The target is Response regulator receiver protein, from Cyanophyceae.

Target sequence: MTTRRILVVDDEEFIQEIVQSCFEDIAGWDVITASSGKEGLVKAMKEQPDAIVLDMMMPEMDGMTFLRYLKADPNIQSIPVVLITAKVDFTEPMRLLSLGVAGAIAKPFDPILLVDQVCNYLGW

Starting minibinder sequence: SPTPEQIDENARVAKLLRRFIRIADKHGALEAGLGYMRSFVNRLGYVSPEVLRLYERQKRVVEAARQ

Co-folded model of the target and the binder:
């Protein structure tokens, strides 16, 4: 059995730690955290995670800018991304396709369902 | 009486509730933390005495903090 490695990028440390707890305690995943988009890109390069869970609403480097940099870099462009966001209904298939992401999870999220939602989007 | 599966589920929930309590206290996010704890407790078909005690105690902590 292979342990999955997930990078969680969210500037809200409370939410970041809640998400980390769910992934570690429910799924047994290896979790890496980043509190900014810039830190997230550095860690994506360094740690080569199996997936990224990305908050769209971050100060300084928002999620759109993060995705642009990620997709431009051949070393990390293939890492699948699942969004977690409070403000935009990302259930529209054309919106998700235009962003090039595997899926989106609304905040506030149900912590019981979070792991299954990520797995479903990623085909895990 | 609870099934072995319910006992195991409650043990995992108790562990997670303790972690959520620590996280909520660390970040001063008692209301939000209680909300996440409630999601787990509300989904249990059987609620063990330990899970109930953790949840009820945290409800009192949050209420006291409002005053």
């Amino acid at each position: 059995m292979t342990t999955r490695r997930i990078l969680v990028v969210d500037d809200e440390e409370f939410i970041q730690e809640i998400v980390q707890s769910c992934f570690e305690d429910i799924a047994g995943w290896d979790v890496i955290t980043a509190s900014s988009g810039k830190e997230g890109l550095v860690k994506a390069m360094k740690e080569q995670p199996d997936a990224i869970v990305l908050d769209m609403m971050m100060p300084e480097m928002d999620g759109m800018t993060f995705l642009r940099y990620l997709k431009a870099d051949p070393n990390i462009q293939s890492i699948p991304v699942v969004l977690i966001t409070a403000k935009v209904d990302f259930t529209e298939p054309m919106r998700l396709l235009s962003l090039g992401v595997a899926g989106a999870i609304a905040k506030p999220f149900d912590p019981i369902l979070l792991v299954d939602q990520v797995c479903n989007y990623l085909g895990w | 009486s609870p099934t072995p599966e319910q006992i195991d589920e409650n043990a995992r929930v108790a562990k997670l509730l303790r972690r959520f309590i620590r996280i909520a206290d660390k970040h001063g996010a008692l209301e939000a933390g209680l909300g996440y704890m409630r999601s787990f407790v509300n989904r249990l078909g059987y609620v063990s005495p330990e899970v109930l005690r953790l949840y009820e105690r945290q409800k009192r902590v949050v209420e006291a903090a409002r005053q």

All structures and outcomes here are computed rather than measured, with each effect judged by comparing predicted interfaces.

## Design 1: Phe40Tyr

The binder's Phe40, in helix 2, rests against the target's Ile26, Pro111 and Ile112. What happens when Phe40Tyr adds a hydroxyl to its ring?

Predicted affinity is lower, so the start remains the running best. The complex cannot be modelled reliably, but a longer, more polar side chain plausibly suits this nonpolar patch less well.

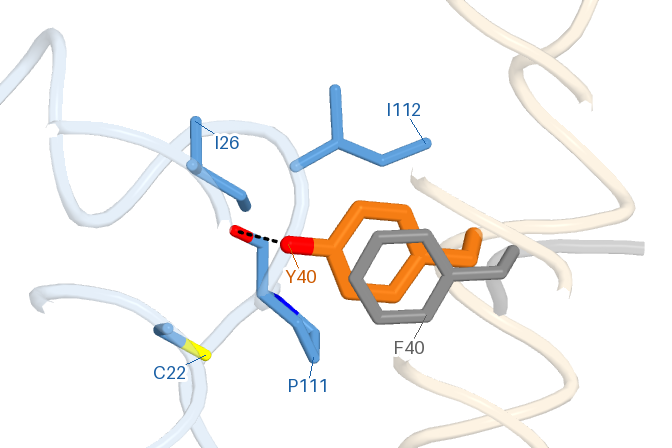
Phe40Tyr near the target's Ile26, Pro111 and Ile112, with the old side chain gray, the new one orange and target residues blue. Only one of the repeated predictions is pictured each time, with dashes for its possible hydrogen bonds; a bond that most other predictions lack is treated as absent in the text.

## Design 2: Phe20Ile + Lys26His

In binder helix 1, Phe20 touches the target's Ile18, and Lys26 forms a salt bridge with the target's Glu17. How does Phe20Ile + Lys26His fare?

Predicted affinity is far lower, and the binder's placement becomes uncertain. Isoleucine offers less nonpolar surface than phenylalanine, and mostly neutral histidine is a poor partner for a salt bridge. Either edit, or both, could be responsible.

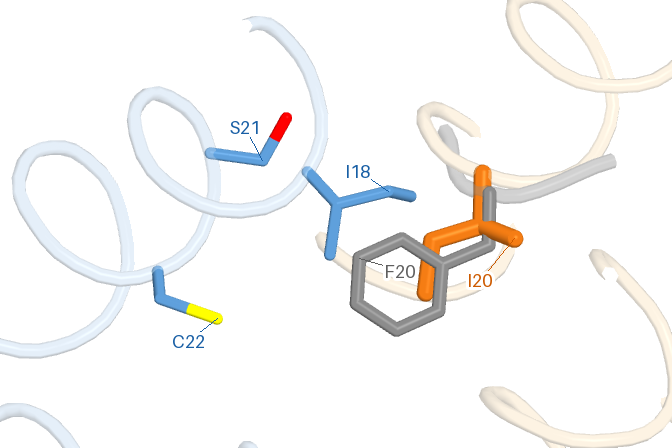
Phe20Ile beside the target's Ile18, Ser21 and Cys22.

## Design 3: Arg19Tyr

Arg19, in binder helix 1, hydrogen-bonds to the target's Ser21 and forms salt bridges with its Glu24 and Asp25. Can the ring introduced by Arg19Tyr stand in?

This design has much lower predicted affinity. Its contacts are too uncertain to read, but tyrosine carries no positive charge and presumably leaves both acidic residues without that partner.

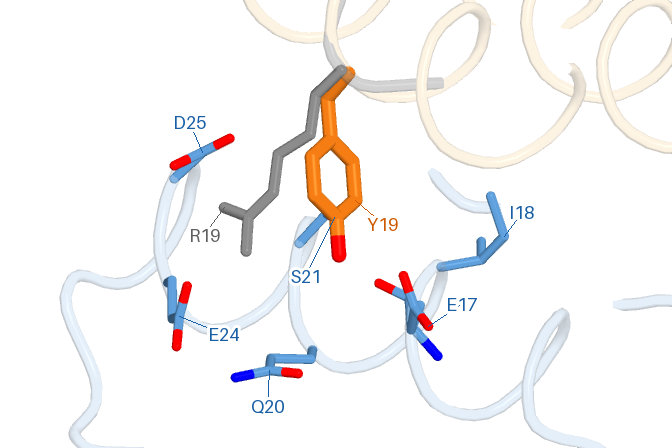
Arg19Tyr laid onto the earlier design's pose, near the target's Ser21, Glu24 and Asp25.

## Design 4: Arg43Thr

Arg43, in binder helix 2, makes a salt bridge with the target's Asp110 and leans on its Ile112. What comes of shortening it and removing its charge with Arg43Thr?

Predicted affinity is higher, and this design becomes the running best. Thr43 gives up the salt bridge but still meets Ile112. A compact side chain may fit beside this target loop more easily than a long, flexible one.

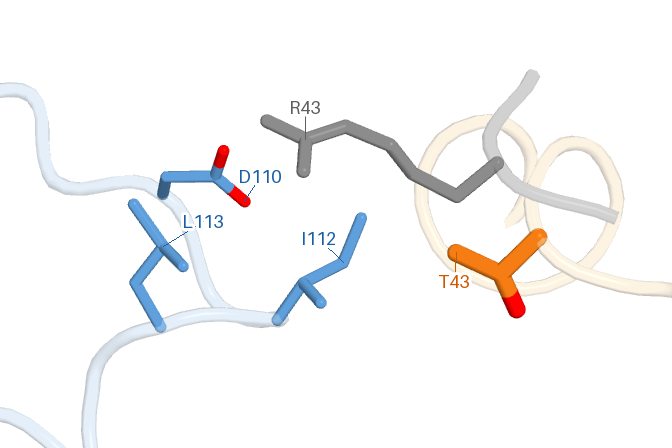
Arg43Thr with the target's Asp110, Ile112 and Leu113.

## Design 5: Tyr36His

From binder helix 2, Tyr36 reaches the target's Phe14, Ile18, Phe109 and Pro111. Does the smaller ring of Tyr36His suit these neighbors?

With histidine, predicted affinity is far lower, and no dependable arrangement of the two chains emerges. These neighbors are all nonpolar, so they probably favor tyrosine's broad ring over a small, polar one.

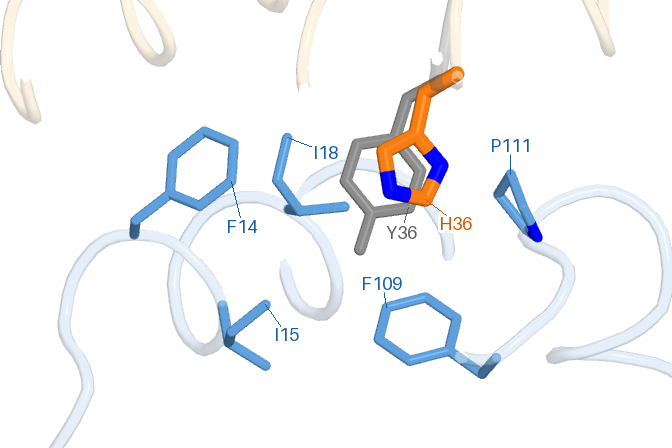
Tyr36His laid onto the earlier design's pose, among the target's Phe14, Ile18, Phe109 and Pro111.

## Design 6: Arg19Glu + Ala24Leu

In binder helix 1, Arg19 engages the target's Ser21, Glu24 and Asp25, while Ala24 only grazes the target's Phe14. What does Arg19Glu + Ala24Leu do?

The pair gives much lower predicted affinity and leaves the binding geometry unresolved. Glutamate is likely to repel the two acidic target residues, although the bulkier leucine may also contribute, and their effects cannot be separated.

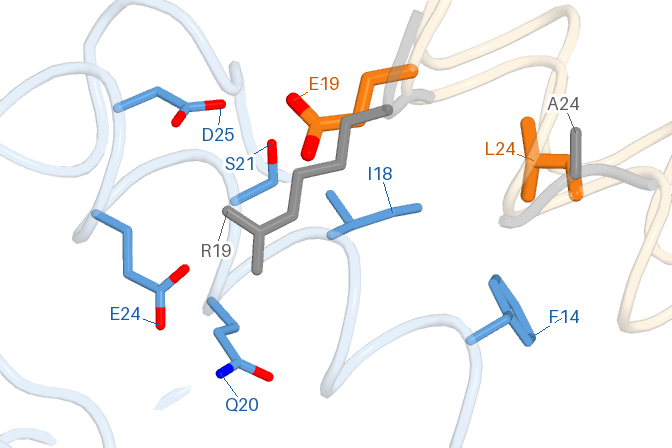
Arg19Glu + Ala24Leu near the target's Phe14, Ser21, Glu24 and Asp25.

## Design 7: Gly33Leu

Gly33, in binder helix 2, has only marginal contact with the target's Phe14. What if Gly33Leu puts a large nonpolar side chain there?

Predicted affinity comes out lower. Leucine still hardly meets Phe14, and the binder's Leu16, Tyr36 and Ser39 lose contact with the target's Ser21, Ile18 and Pro111, respectively. The added bulk seems to shift the binder's helices without adding useful contact.

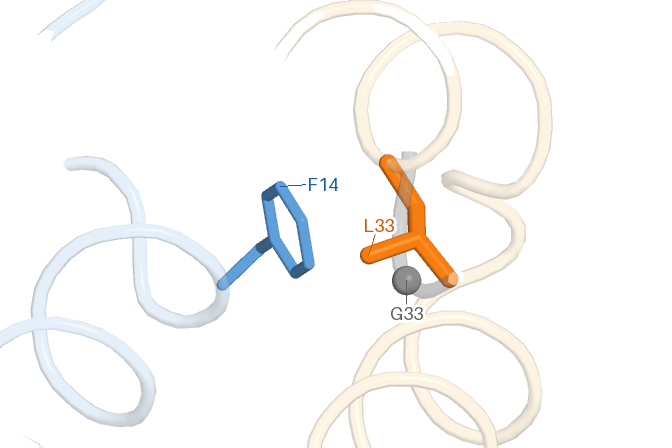
Gly33Leu next to the target's Phe14.

## Design 8: Ala29Glu

Ala29 sits in the loop between the binder's first two helices, against the target's Phe14. How does a longer, charged side chain do there in Ala29Glu?

The result is higher predicted affinity, so Glu29 joins Thr43 in the running best. It touches the same Phe14 and forms no salt bridge with the target. Its methylene groups may cover more of the ring, though the contacts do not settle the reason.

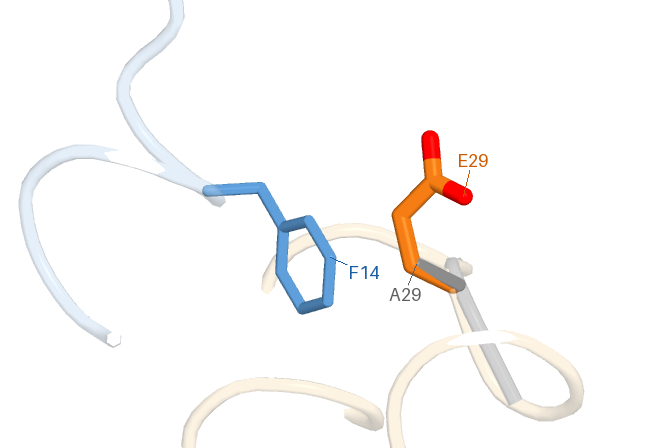
Ala29Glu beside the target's Phe14.

## Design 9: Phe40Tyr

The binder's Phe40 still lies against the target's Ile26, Pro111 and Ile112. With Glu29 and Thr43 now in the binder, what does Phe40Tyr do?

Predicted affinity is far lower than for the running best. Tyr40 keeps those neighbors and even hydrogen-bonds to the backbone of Pro111. That bond may not repay the cost of crowding the site and taking a hydroxyl out of water.

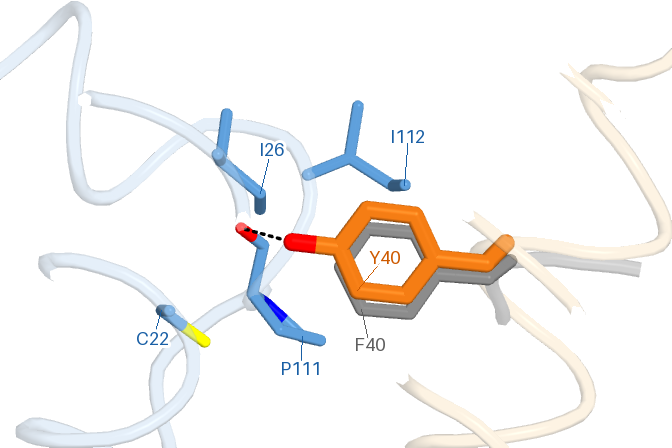
Phe40Tyr with the target's Cys22, Ile26, Pro111 and Ile112.

## Design 10: Leu16Met

Leu16, in binder helix 1, contacts the target's Ser21, Asp25 and Ile26. Does it matter if Leu16Met makes this side chain unbranched?

Predicted affinity is about the same, and the running best keeps leucine. Met16 trades Ser21 for the target's Cys22, while the binder's Arg19 loses its hydrogen bond to Ser21. The two similarly sized nonpolar residues appear to fill the space about equally well.

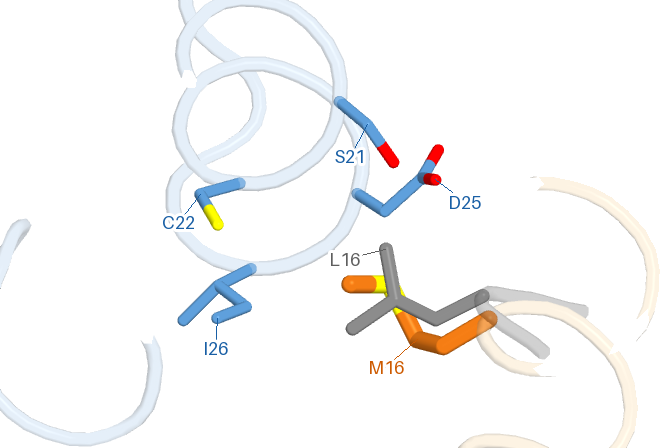
Leu16Met among the target's Ser21, Cys22, Asp25 and Ile26.

## Design 11: Glu29Met + Phe40Val

The binder's Glu29 touches the target's Phe14, and the binder's Phe40 meets the target's Ile26, Pro111 and Ile112. What follows when Glu29Met + Phe40Val removes a charge and a ring together?

Predicted affinity is higher, and both edits enter the running best. Met29 stays against Phe14, while Val40 keeps Pro111 and Ile112 but no longer reaches Ile26. The binder's Phe20 trades the target's Ser21 for Pro111, and the binder's Tyr36 gains the target's Ile15. The binder's Ser39 loses Pro111 and Ile112.

Valine may let the helices settle differently, and methionine may suit an aromatic neighbor, but neither edit can be credited alone.

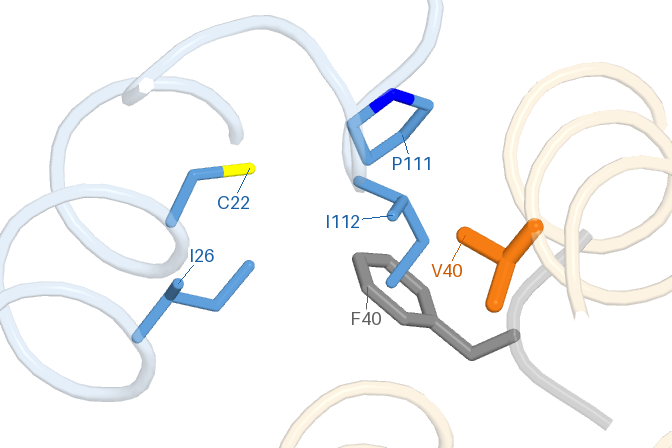
Phe40Val near the target's Ile26, Pro111 and Ile112.

## Design 12: Met29Ile

Met29 now links the binder's loop to the target's Phe14. How does another nonpolar residue of similar size compare in Met29Ile?

Isoleucine gives far lower predicted affinity. It still touches Phe14, but the binder's Phe20 loses the target's Cys22, a small change for so large an effect. Unlike alanine, glutamate and methionine, isoleucine branches next to the backbone, which may strain this loop.

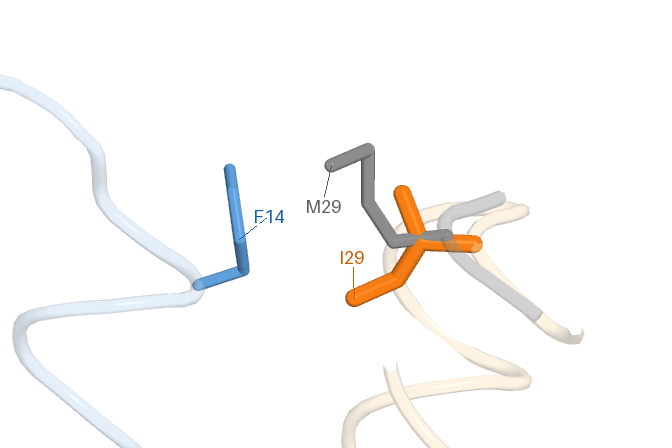
Met29Ile alongside the target's Phe14.

## Design 13: Val40Ala

Val40, in binder helix 2, touches the target's Pro111 and Ile112. What happens when Val40Ala trims it to a methyl group?

The trimmed design has higher predicted affinity and becomes the running best. Alanine keeps both contacts. Together with the tyrosine results, this suggests that bulk here holds helix 2 away from the target's loop.

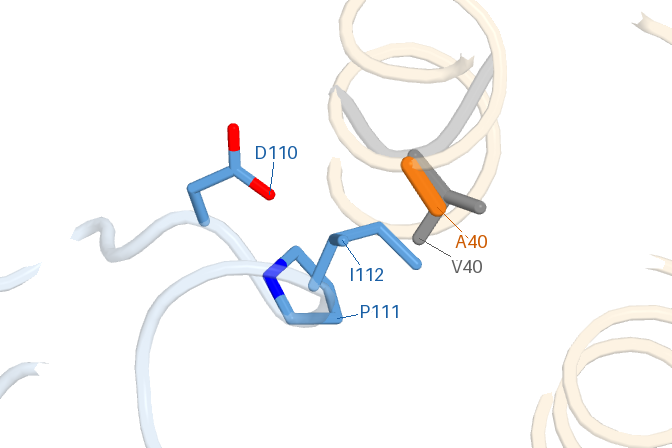
Val40Ala with the target's Asp110, Pro111 and Ile112.

## Design 14: His27Tyr

His27, in binder helix 1, lies against the target's Glu13, Phe14 and Glu17, and hydrogen-bonds to Glu17. What does the larger ring of His27Tyr bring?

Predicted affinity is essentially unchanged, so histidine stays. Tyrosine reproduces the contacts, including the hydrogen bond, which suggests that either ring can do this job.

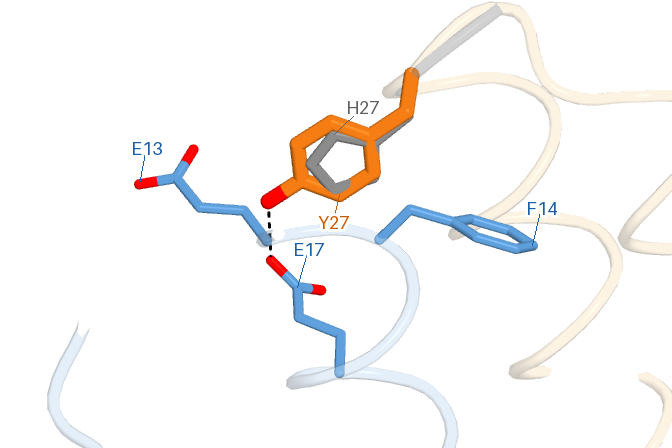
His27Tyr facing the target's Glu13, Phe14 and Glu17.

## Design 15: Gly33Ser

The binder's Gly33 still scarcely reaches the target's Phe14. How does a small polar side chain fare in Gly33Ser?

Predicted affinity holds about level, and glycine is retained. Ser33 makes fuller contact with Phe14, and the binder's Lys26 settles against the target's Glu17. There seems to be room for serine, unlike leucine, but extra contacts need not bring a gain.

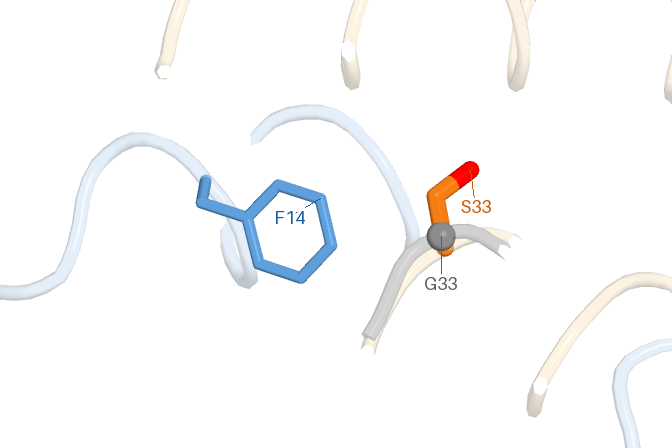
Gly33Ser beside the target's Phe14.

## Design 16: Ala11Arg

Ala11, in binder helix 1, has no consistent contact with the target. Does adding a long, positive side chain with Ala11Arg matter?

There is little difference in predicted affinity, and the edit is not kept. Arginine finds no lasting partner either, probably because it lies outside the interface.

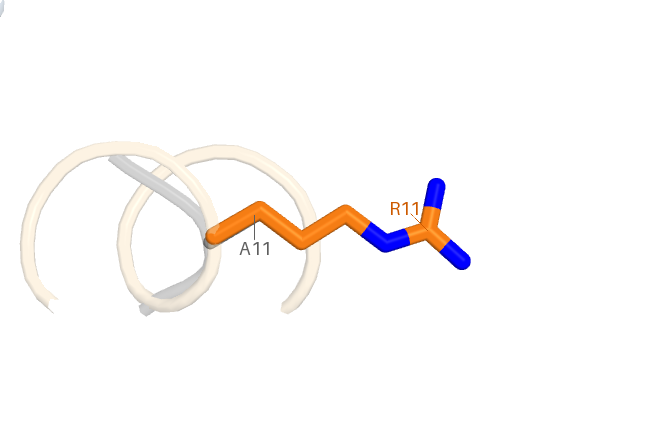
Ala11Arg, with no target residue close enough to be drawn.

## Design 17: Glu9Leu

Glu9, early in binder helix 1, just brushes the target's Ile112. What if Glu9Leu makes it nonpolar?

Predicted affinity is much the same, leaving the running best in place. Leu9 skims the target's Ile26, the binder's Arg12 hydrogen-bonds to that residue's backbone, and the binder's Leu44 meets Ile112. These additions may be too peripheral to count for much.

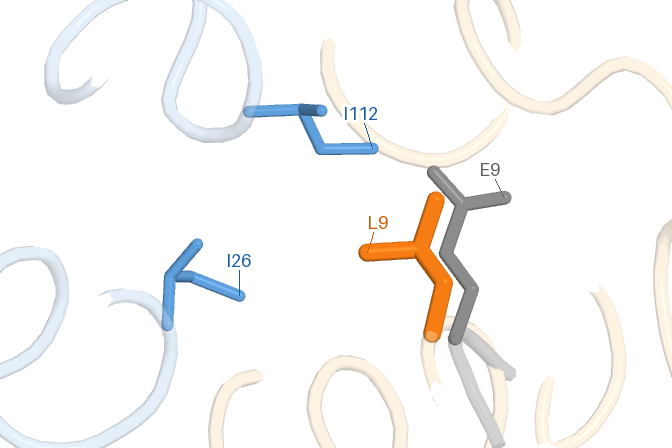
Glu9Leu near the target's Ile26 and Ile112.

## Design 18: Arg57Glu

Arg57, in binder helix 3, has no regular partner on the target. What is the effect of reversing its charge with Arg57Glu?

The reversal leaves predicted affinity about where it was, and arginine stays. Glu57 also makes no persistent target contact, so this charge is probably too distant to matter.

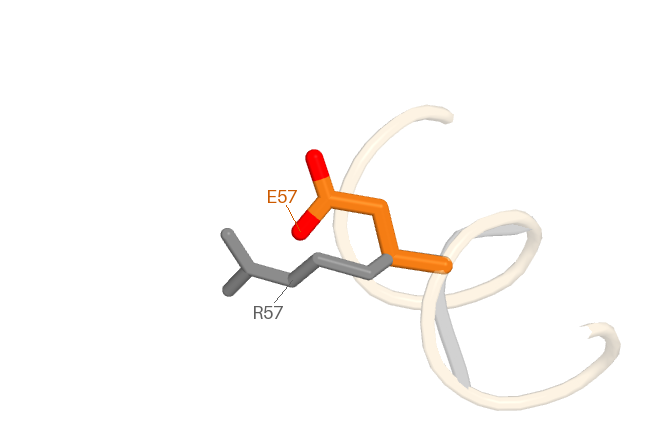
Arg57Glu, with no target residue near enough to be shown.

## Design 19: Arg19Leu

The binder's Arg19 still hydrogen-bonds to the target's Ser21 and pairs with its Glu24 and Asp25. Can a nonpolar side chain serve here, as in Arg19Leu?

Predicted affinity is lower, so the edit is dropped. Leu19 only grazes Ser21 and Asp25, with no salt bridge or hydrogen bond. The binder's Leu16 loses the target's Cys22 and Asp25, and the binder's Ala40 loses the target's Pro111, although the binder's Lys26 gains contact with the target's Glu17. As with tyrosine and glutamate, the missing positive charge is a likely cause.

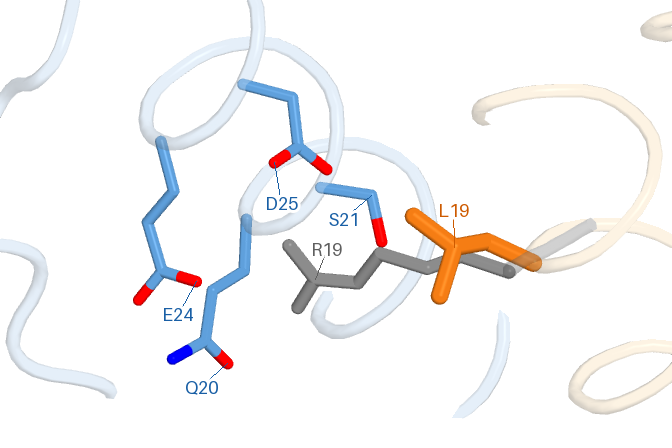
Arg19Leu with the target's Gln20, Ser21, Glu24 and Asp25.

## What the predictions favor

The best overall is design 13, which differs from the start by Ala29Met + Phe40Ala + Arg43Thr. Its predicted affinity is far higher than the start's, and its interface is modelled with confidence.

Final sequence: SPTPEQIDENARVAKLLRRFIRIADKHGMLEAGLGYMRSAVNTLGYVSPEVLRLYERQKRVVEAARQ

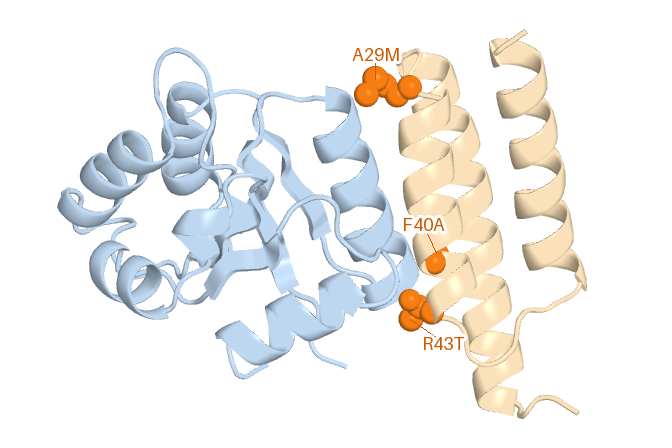
The whole final complex, with the target pale blue, the binder pale orange and the side chains that differ from the start as orange spheres.

The predictions favor a nonpolar center bordered by polar partners for the target's acidic residues. In binder helix 1, Leu16, Phe20 and Ile23 cover the target helix running through Phe14, Ile18, Cys22 and Ile26, and methionine is tolerated at position 16. Binder position 19 favors arginine, opposite the target's Glu24 and Asp25. The target's Glu17 is met by the binder's Lys26 and by a hydrogen-bonding ring at position 27, either histidine or tyrosine.

In binder helix 2, position 36 favors tyrosine's large ring against the target's Phe14, Ile15, Phe109 and Pro111. Farther along, small side chains do best: alanine at binder position 40, and threonine at 43, which in the final model hydrogen-bonds to the target's Asp110 and touches its Ile112 and Leu113. In the binder's loop, position 29 appears to prefer a long, unbranched side chain against the target's Phe14.

On the binder, the predictions argue against replacing Arg19, combining Phe20Ile + Lys26His, or placing isoleucine at 29, leucine at 33, histidine at 36 or tyrosine at 40. The edits at positions 9, 11 and 57, on or beyond the rim of the interface, leave predicted affinity about the same.